Scientist: The target is a DUF4926 domain-containing protein from Planctomycetaceae, with this sequence: MGKKASSTIKAGSNIQVKEGICVPEFPEISCEGWTGMVVEVRGKKVSERTYILEWDDETEQKMPAAYKSQCEEQGLFFKMACLPGDALTLLEG

The starting minibinder is: SVLEQIVDLMEIIEPKMNKRSERAVKEKFDEYIEKLKKGEDVEKVSEKFLRFLKNFYRQFVPN

Backbone model:
């Protein structure tokens, strides 16, 4: 009976980005299927929560080099991201 | 100066960060130091690092 608990994304959760999602700062760059871990959850209401993520090594290896260089040009950190909950799928393991 | 702003901002954000955010800032700080050791333009490299700190603080460090 852990349906909601198993679908609840929290700090420490492993996640995967849903189909069709793009990087907010660079909408031309897809982050569909990227995986990582939730570092922090922000916001009190579930519908307004945002999730601070750290990408795993597999994702960092497959990231386009252009994304990494654009991040560096803009002063953004490509190893972490901030996404809404509806962009994320909880991974159980 | 840019260097003073870097020091001040790092002192403000360090106690507010969790371990993963702290690791991220340390990684970028180490990259910044390595660029200085290689003789890259101090002003340009420091301005880029300061911009990183400001954006990172706004985006990932809780208030």
């Amino acid at each position: 009976m852990g349906k909601k608990a198993s679908s609840t994304i929290k700090a420490g959760s492993n996640i995967q980005v849903k189909e069709g999602i793009c990087v907010p700062e660079f909408p031309e760059i897809s982050c569909e299927g990227w995986t990582g871990m939730v570092v922090e959850v922000r916001g009190k209401k579930v519908s307004e929560r945002t999730y601070i993520l750290e990408w795993d090594d597999e994702t960092e290896q497959k990231m386009p080099a252009a994304y990494k260089s654009q991040c560096e040009e803009q002063g953004l950190f490509f190893k972490m991201a901030c996404l809404p909950g509806d962009a994320l799928t909880l991974l159980e393991g | 100066s840019v260097l003073e702003q870097i020091v001040d901002l790092m002192e403000i954000i360090e106690p507010k960060m969790n371990k993963r955010s702290e690791r991220a800032v340390k990684e970028k700080f180490d990259e910044y130091i390595e660029k200085l050791k290689k003789g890259e333009d101090v002003e340009k490299v420091s301005e880029k690092f300061l911009r990183f700190l400001k954006n990172f603080y706004r985006q990932f460090v809780p208030n």

Colleague: All structures and effects on binding here are computed, not measured, and reflect how a structure prediction model rates the interface.

Scientist: What does Gln59Ser do in the binder's third helix?

Colleague: Predicted affinity decreases. Gln59 hydrogen-bonds to target Glu25 and, through its backbone, to target Arg42. Serine may be too short to reach Glu25, but the candidate has no reliable placement to check. The starting design remains the template, our running best.

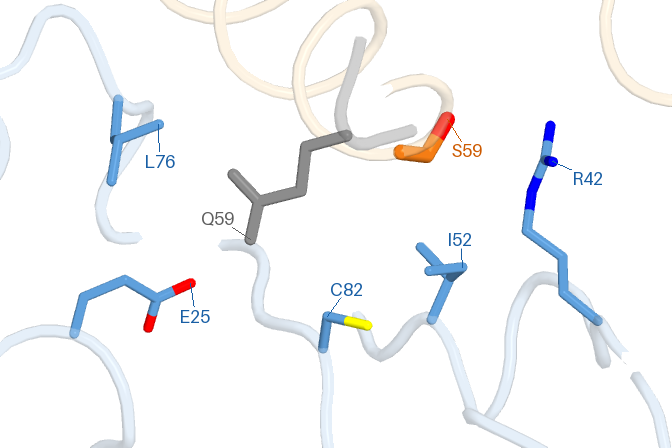
Gln59Ser near target Glu25 and Arg42, with the old side chain gray, the new one orange and target residues blue. These views use one predicted model apiece and draw its polar contacts as dashes; the text goes by what most predictions agree on, which may be fewer bonds.

Scientist: And Val61Gln, further along that helix?

Colleague: It is inferior by the score. Val61 makes a backbone hydrogen bond to target Arg42. Glutamine could too, so that contact doesn't explain why the docking becomes uncertain.

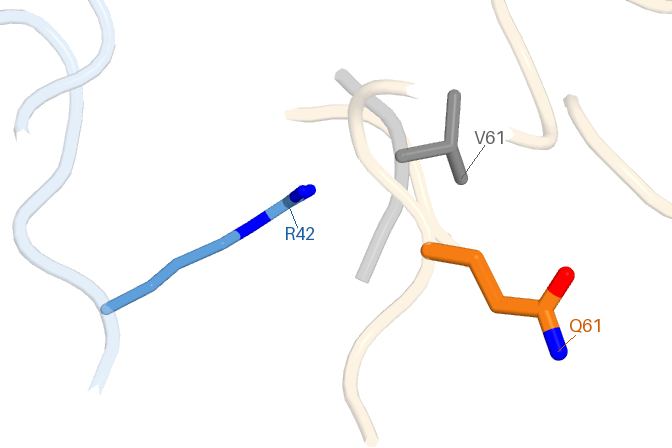
Val61Gln laid onto the template's pose, beside target Arg42.

Scientist: What about Val61Arg?

Colleague: That is also a predicted loss, with no dependable pose. Target Arg42 might repel it, but since neutral glutamine loses too, the position may simply prefer a compact, nonpolar side chain.

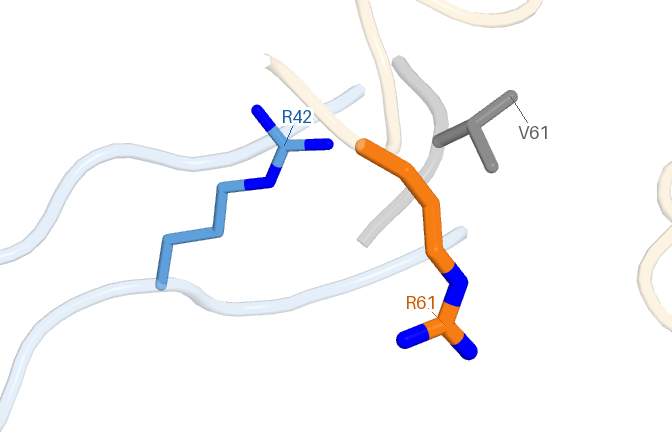
Val61Arg beside target Arg42.

Scientist: How does Arg23Lys fare in the binder's second helix?

Colleague: It is predicted to destabilize the complex. Arg23 forms a salt bridge with target Glu54, while the lysine candidate cannot be placed with confidence. The charge is unchanged, so arginine's reach or forked hydrogen-bonding tip probably matters.

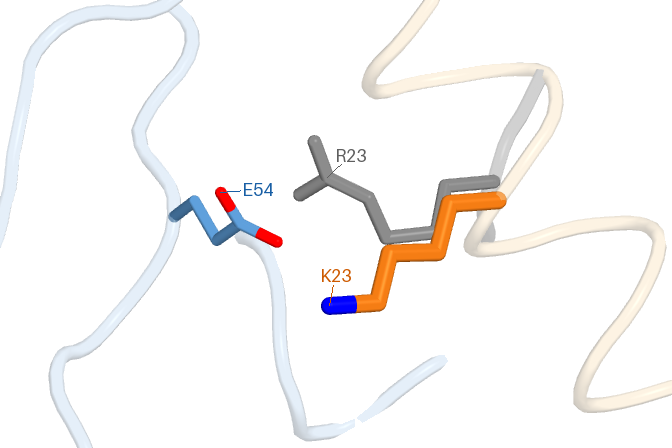
Arg23Lys overlaid on the template's pose, with target Glu54.

Scientist: And Asn55Gln, in the third helix?

Colleague: Predicted affinity decreases. Asn55 hydrogen-bonds to the backbone of target Gln74 and Gly75 and rests against Leu76. The new contacts are uncertain, but an extra methylene could push the amide out of register with that backbone.

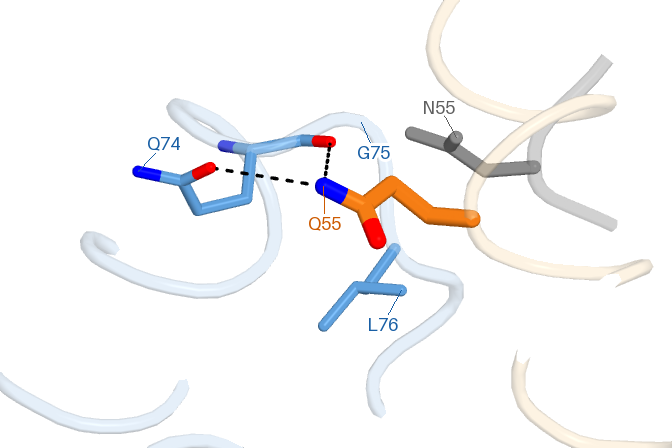
Asn55Gln with target Gln74, Gly75 and Leu76.

Scientist: What happens with Glu31Asp, in the second helix?

Colleague: The candidate is inferior by the score. Glu31 sits near target Glu72, a like charge. Aspartate keeps that charge on a shorter arm and yields no trustworthy pose, so the contacts leave this result unexplained.

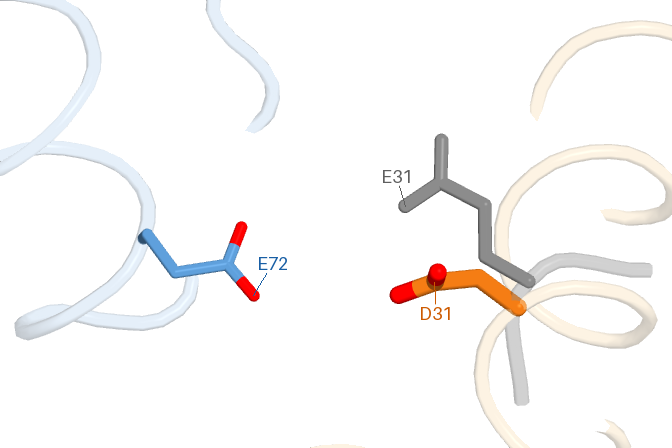
Glu31Asp near target Glu72.

Scientist: And Glu27Gln, one turn earlier?

Colleague: It brings a predicted loss. Glu27 lies against target Lys79 and forms a salt bridge with it. The candidate's placement is unresolved, but glutamine is similar in size and neutral, which suggests the charge matters.

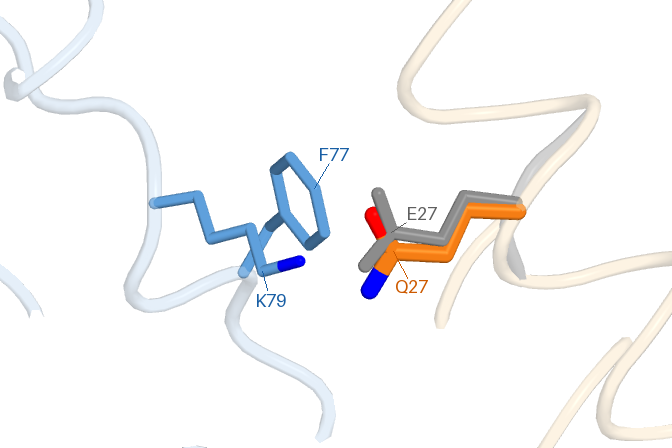
Glu27Gln superimposed on the template's pose, with target Phe77 and Lys79.

Scientist: Suppose Arg20His in the second helix comes together with Arg51Leu in the third?

Colleague: Predicted affinity increases, and this candidate becomes the template. Arg20 touches target Met37 and Val39 and pairs with Glu54, whereas His20 keeps only the Val39 contact here. Arg51 hydrogen-bonds to the backbone of target Glu73 and touches Gly75; Leu51 gives up that bond and nestles against Gln74 and Gly75. Binder Glu27 also gains contact with target Phe77. Less flexible side chains may settle more easily on these surfaces, but neither replacement can be credited alone.

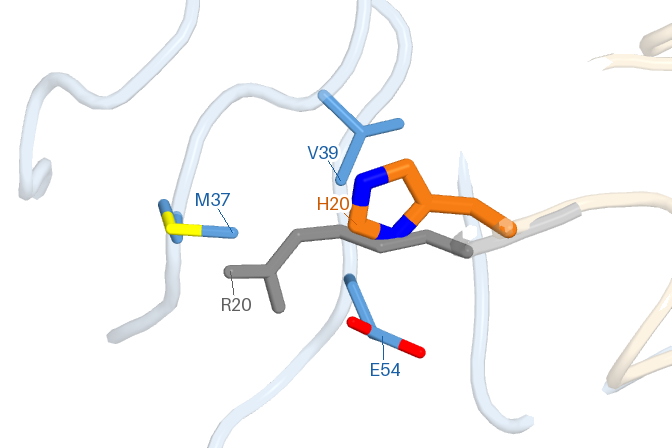
Arg20His with target Met37, Val39 and Glu54.

Scientist: What does Lys48His do in the third helix?

Colleague: It is predicted to stabilize the complex and joins the template. Lys48 only grazes target Glu73. His48 sits against that residue and hydrogen-bonds to the backbone of target Glu72, so its ring plausibly supplies both a packing surface and a well-aimed polar group.

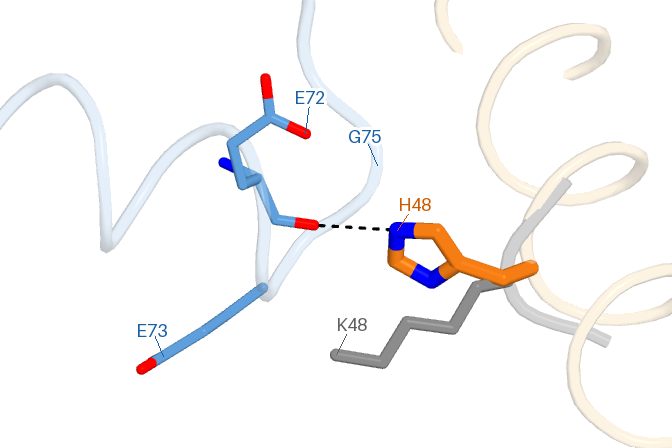
Lys48His with target Glu72, Glu73 and Gly75.

Scientist: And Phe60Lys, later in that helix?

Colleague: That is a large predicted loss. Phe60 lies on a hydrophobic patch formed by target Ile52, Met80 and Ala81. No convincing pose emerges with lysine, whose charge would probably be costly to bury there.

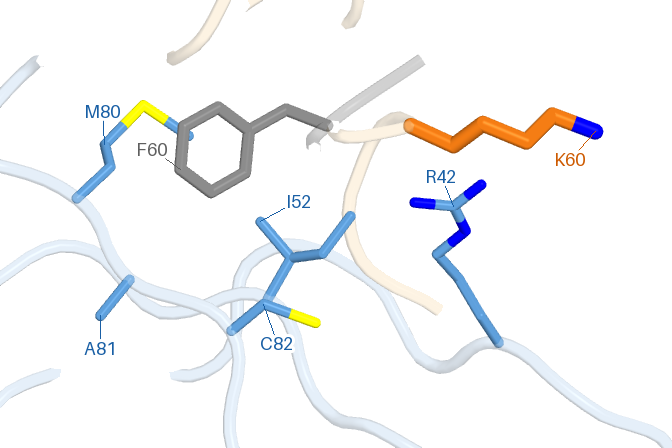
Phe60Lys laid onto the template's pose, near target Ile52, Met80 and Ala81.

Scientist: How about Phe60Met?

Colleague: It too is far inferior by the score, and its docking is uncertain. Methionine is nonpolar, so hydrophobicity alone seems insufficient. Both replacements suggest that the patch needs the broad, rigid shape of the ring.

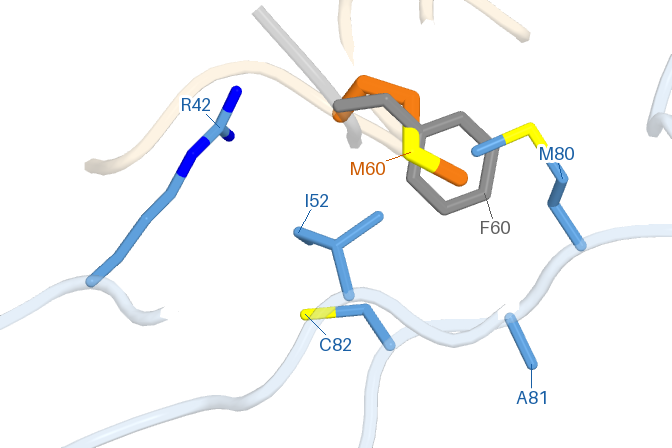
Phe60Met near target Ile52, Met80 and Ala81.

Scientist: What comes of Pro62Ala, in the loop at the binder's tail?

Colleague: It gives a predicted gain and is carried forward. Pro62 scarcely meets target Glu40 and Arg42, while Ala62 makes a backbone hydrogen bond to Arg42. Removing proline's ring frees the backbone and restores its amide hydrogen, either of which could allow that bond.

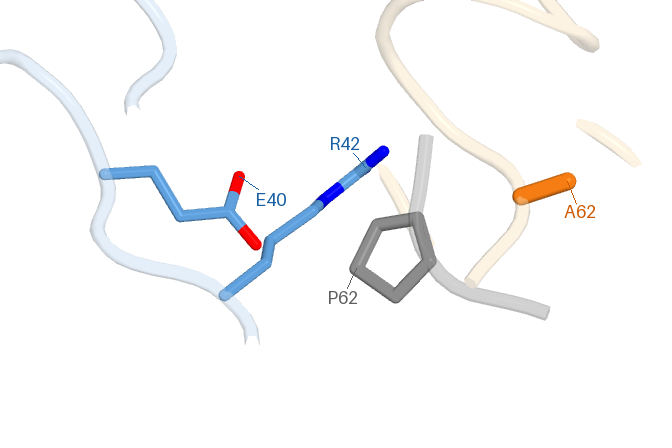
Pro62Ala with target Glu40 and Arg42.

Scientist: And Ala24Gly, in the second helix?

Colleague: Predicted affinity decreases. The methyl group of Ala24 presses against target Phe77, which glycine hardly reaches. The lost packing is a likely cause, and glycine also tends to loosen helices.

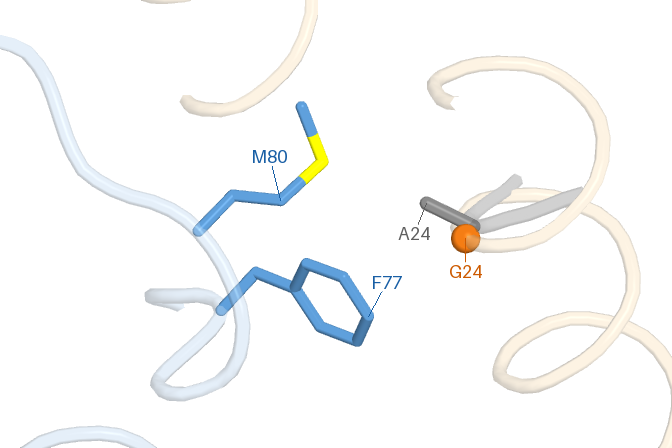
Ala24Gly with target Phe77 and Met80.

Scientist: What about Ile13Met, in the binder's first helix?

Colleague: It is superior by the score, so the template takes it on. Neither side chain makes consistent contact with the target, and the interface offers no explanation.

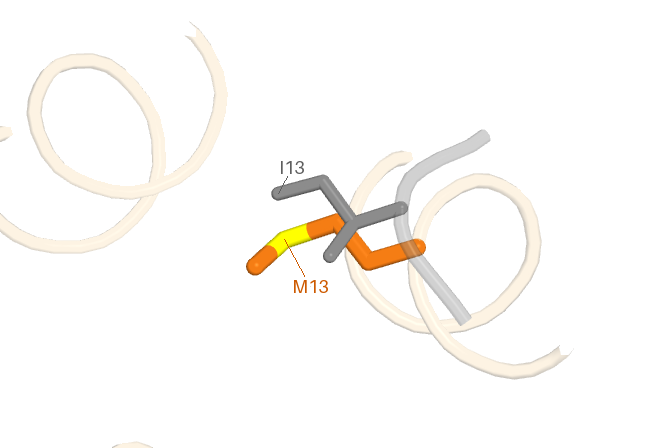
Ile13Met, with no target residue close enough to draw.

Scientist: How does Leu51Ser fare in the third helix?

Colleague: This replacement is predicted to destabilize the complex. Leu51 covers target Gln74 and Gly75, whereas serine only brushes them. A small polar side chain probably offers too little surface there.

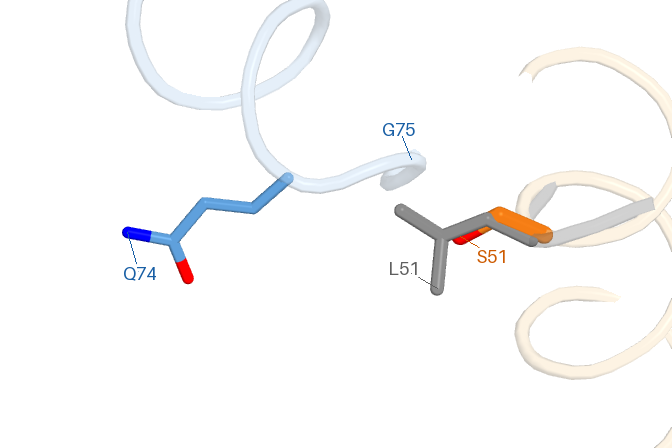
Leu51Ser with target Gln74 and Gly75.

Scientist: And His20Val, in the second helix?

Colleague: Predicted affinity is essentially unchanged, so histidine stays. In the current template, His20 touches target Val39 and also hydrogen-bonds to Glu54. Valine lacks that bond but fits against target Val39, Glu54 and Met80, so added packing may offset the lost polar contact.

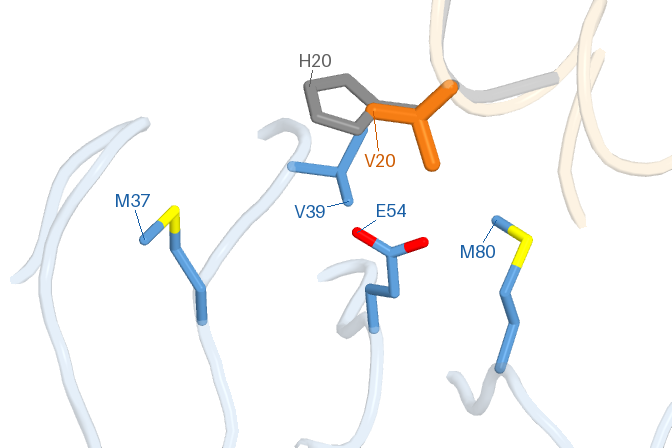
His20Val with target Met37, Val39, Glu54 and Met80.

Scientist: Which candidate ranks highest overall?

Colleague: The one carrying Ile13Met, Arg20His, Lys48His, Arg51Leu and Pro62Ala. It is far superior to the starting design by the score, and its interface is predicted with confidence. Its sequence is: SVLEQIVDLMEIMEPKMNKHSERAVKEKFDEYIEKLKKGEDVEKVSEHFLLFLKNFYRQFVAN

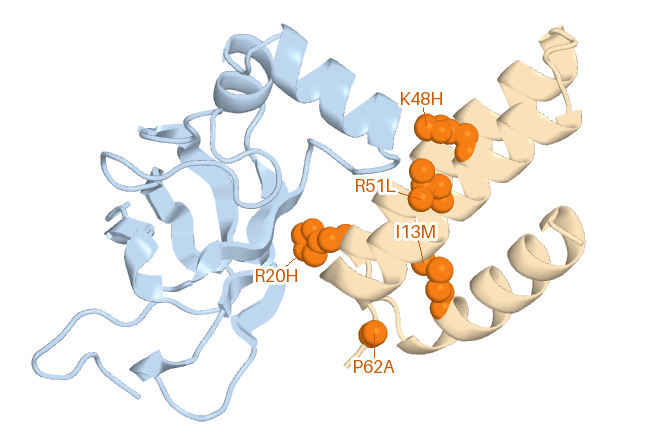
The whole final complex, with the target pale blue, the binder pale orange and side chains that differ from the start as orange spheres.

Scientist: So what does this target want from a binder?

Colleague: The predictions favor a nonpolar center, with binder Phe60's ring on target Ile52, Met80 and Ala81, and binder Ala24 against target Phe77. Binder Lys28, Phe52 and Phe56 also surround Phe77, though no candidate tests them.

Around that center, they favor polar side chains of matching length and charge: binder Arg23 for target Glu54, binder Glu27 for target Lys79, binder Gln59 for target Glu25, and binder Asn55 and His48 for the target's backbone. Leucine suits binder position 51, while histidine and valine serve about equally at 20. Near the binder's tail, they favor valine at 61 and alanine at 62, whose backbone bonds to target Arg42. Binder Met13 is favored without a clear reason.

Above all, the predictions argue against trading Phe60's ring for lysine or methionine. They also disfavor trimming binder positions 24, 51 or 59, putting long polar side chains at 61, and assuming that conservative replacements at 23, 27, 31 or 55 are harmless.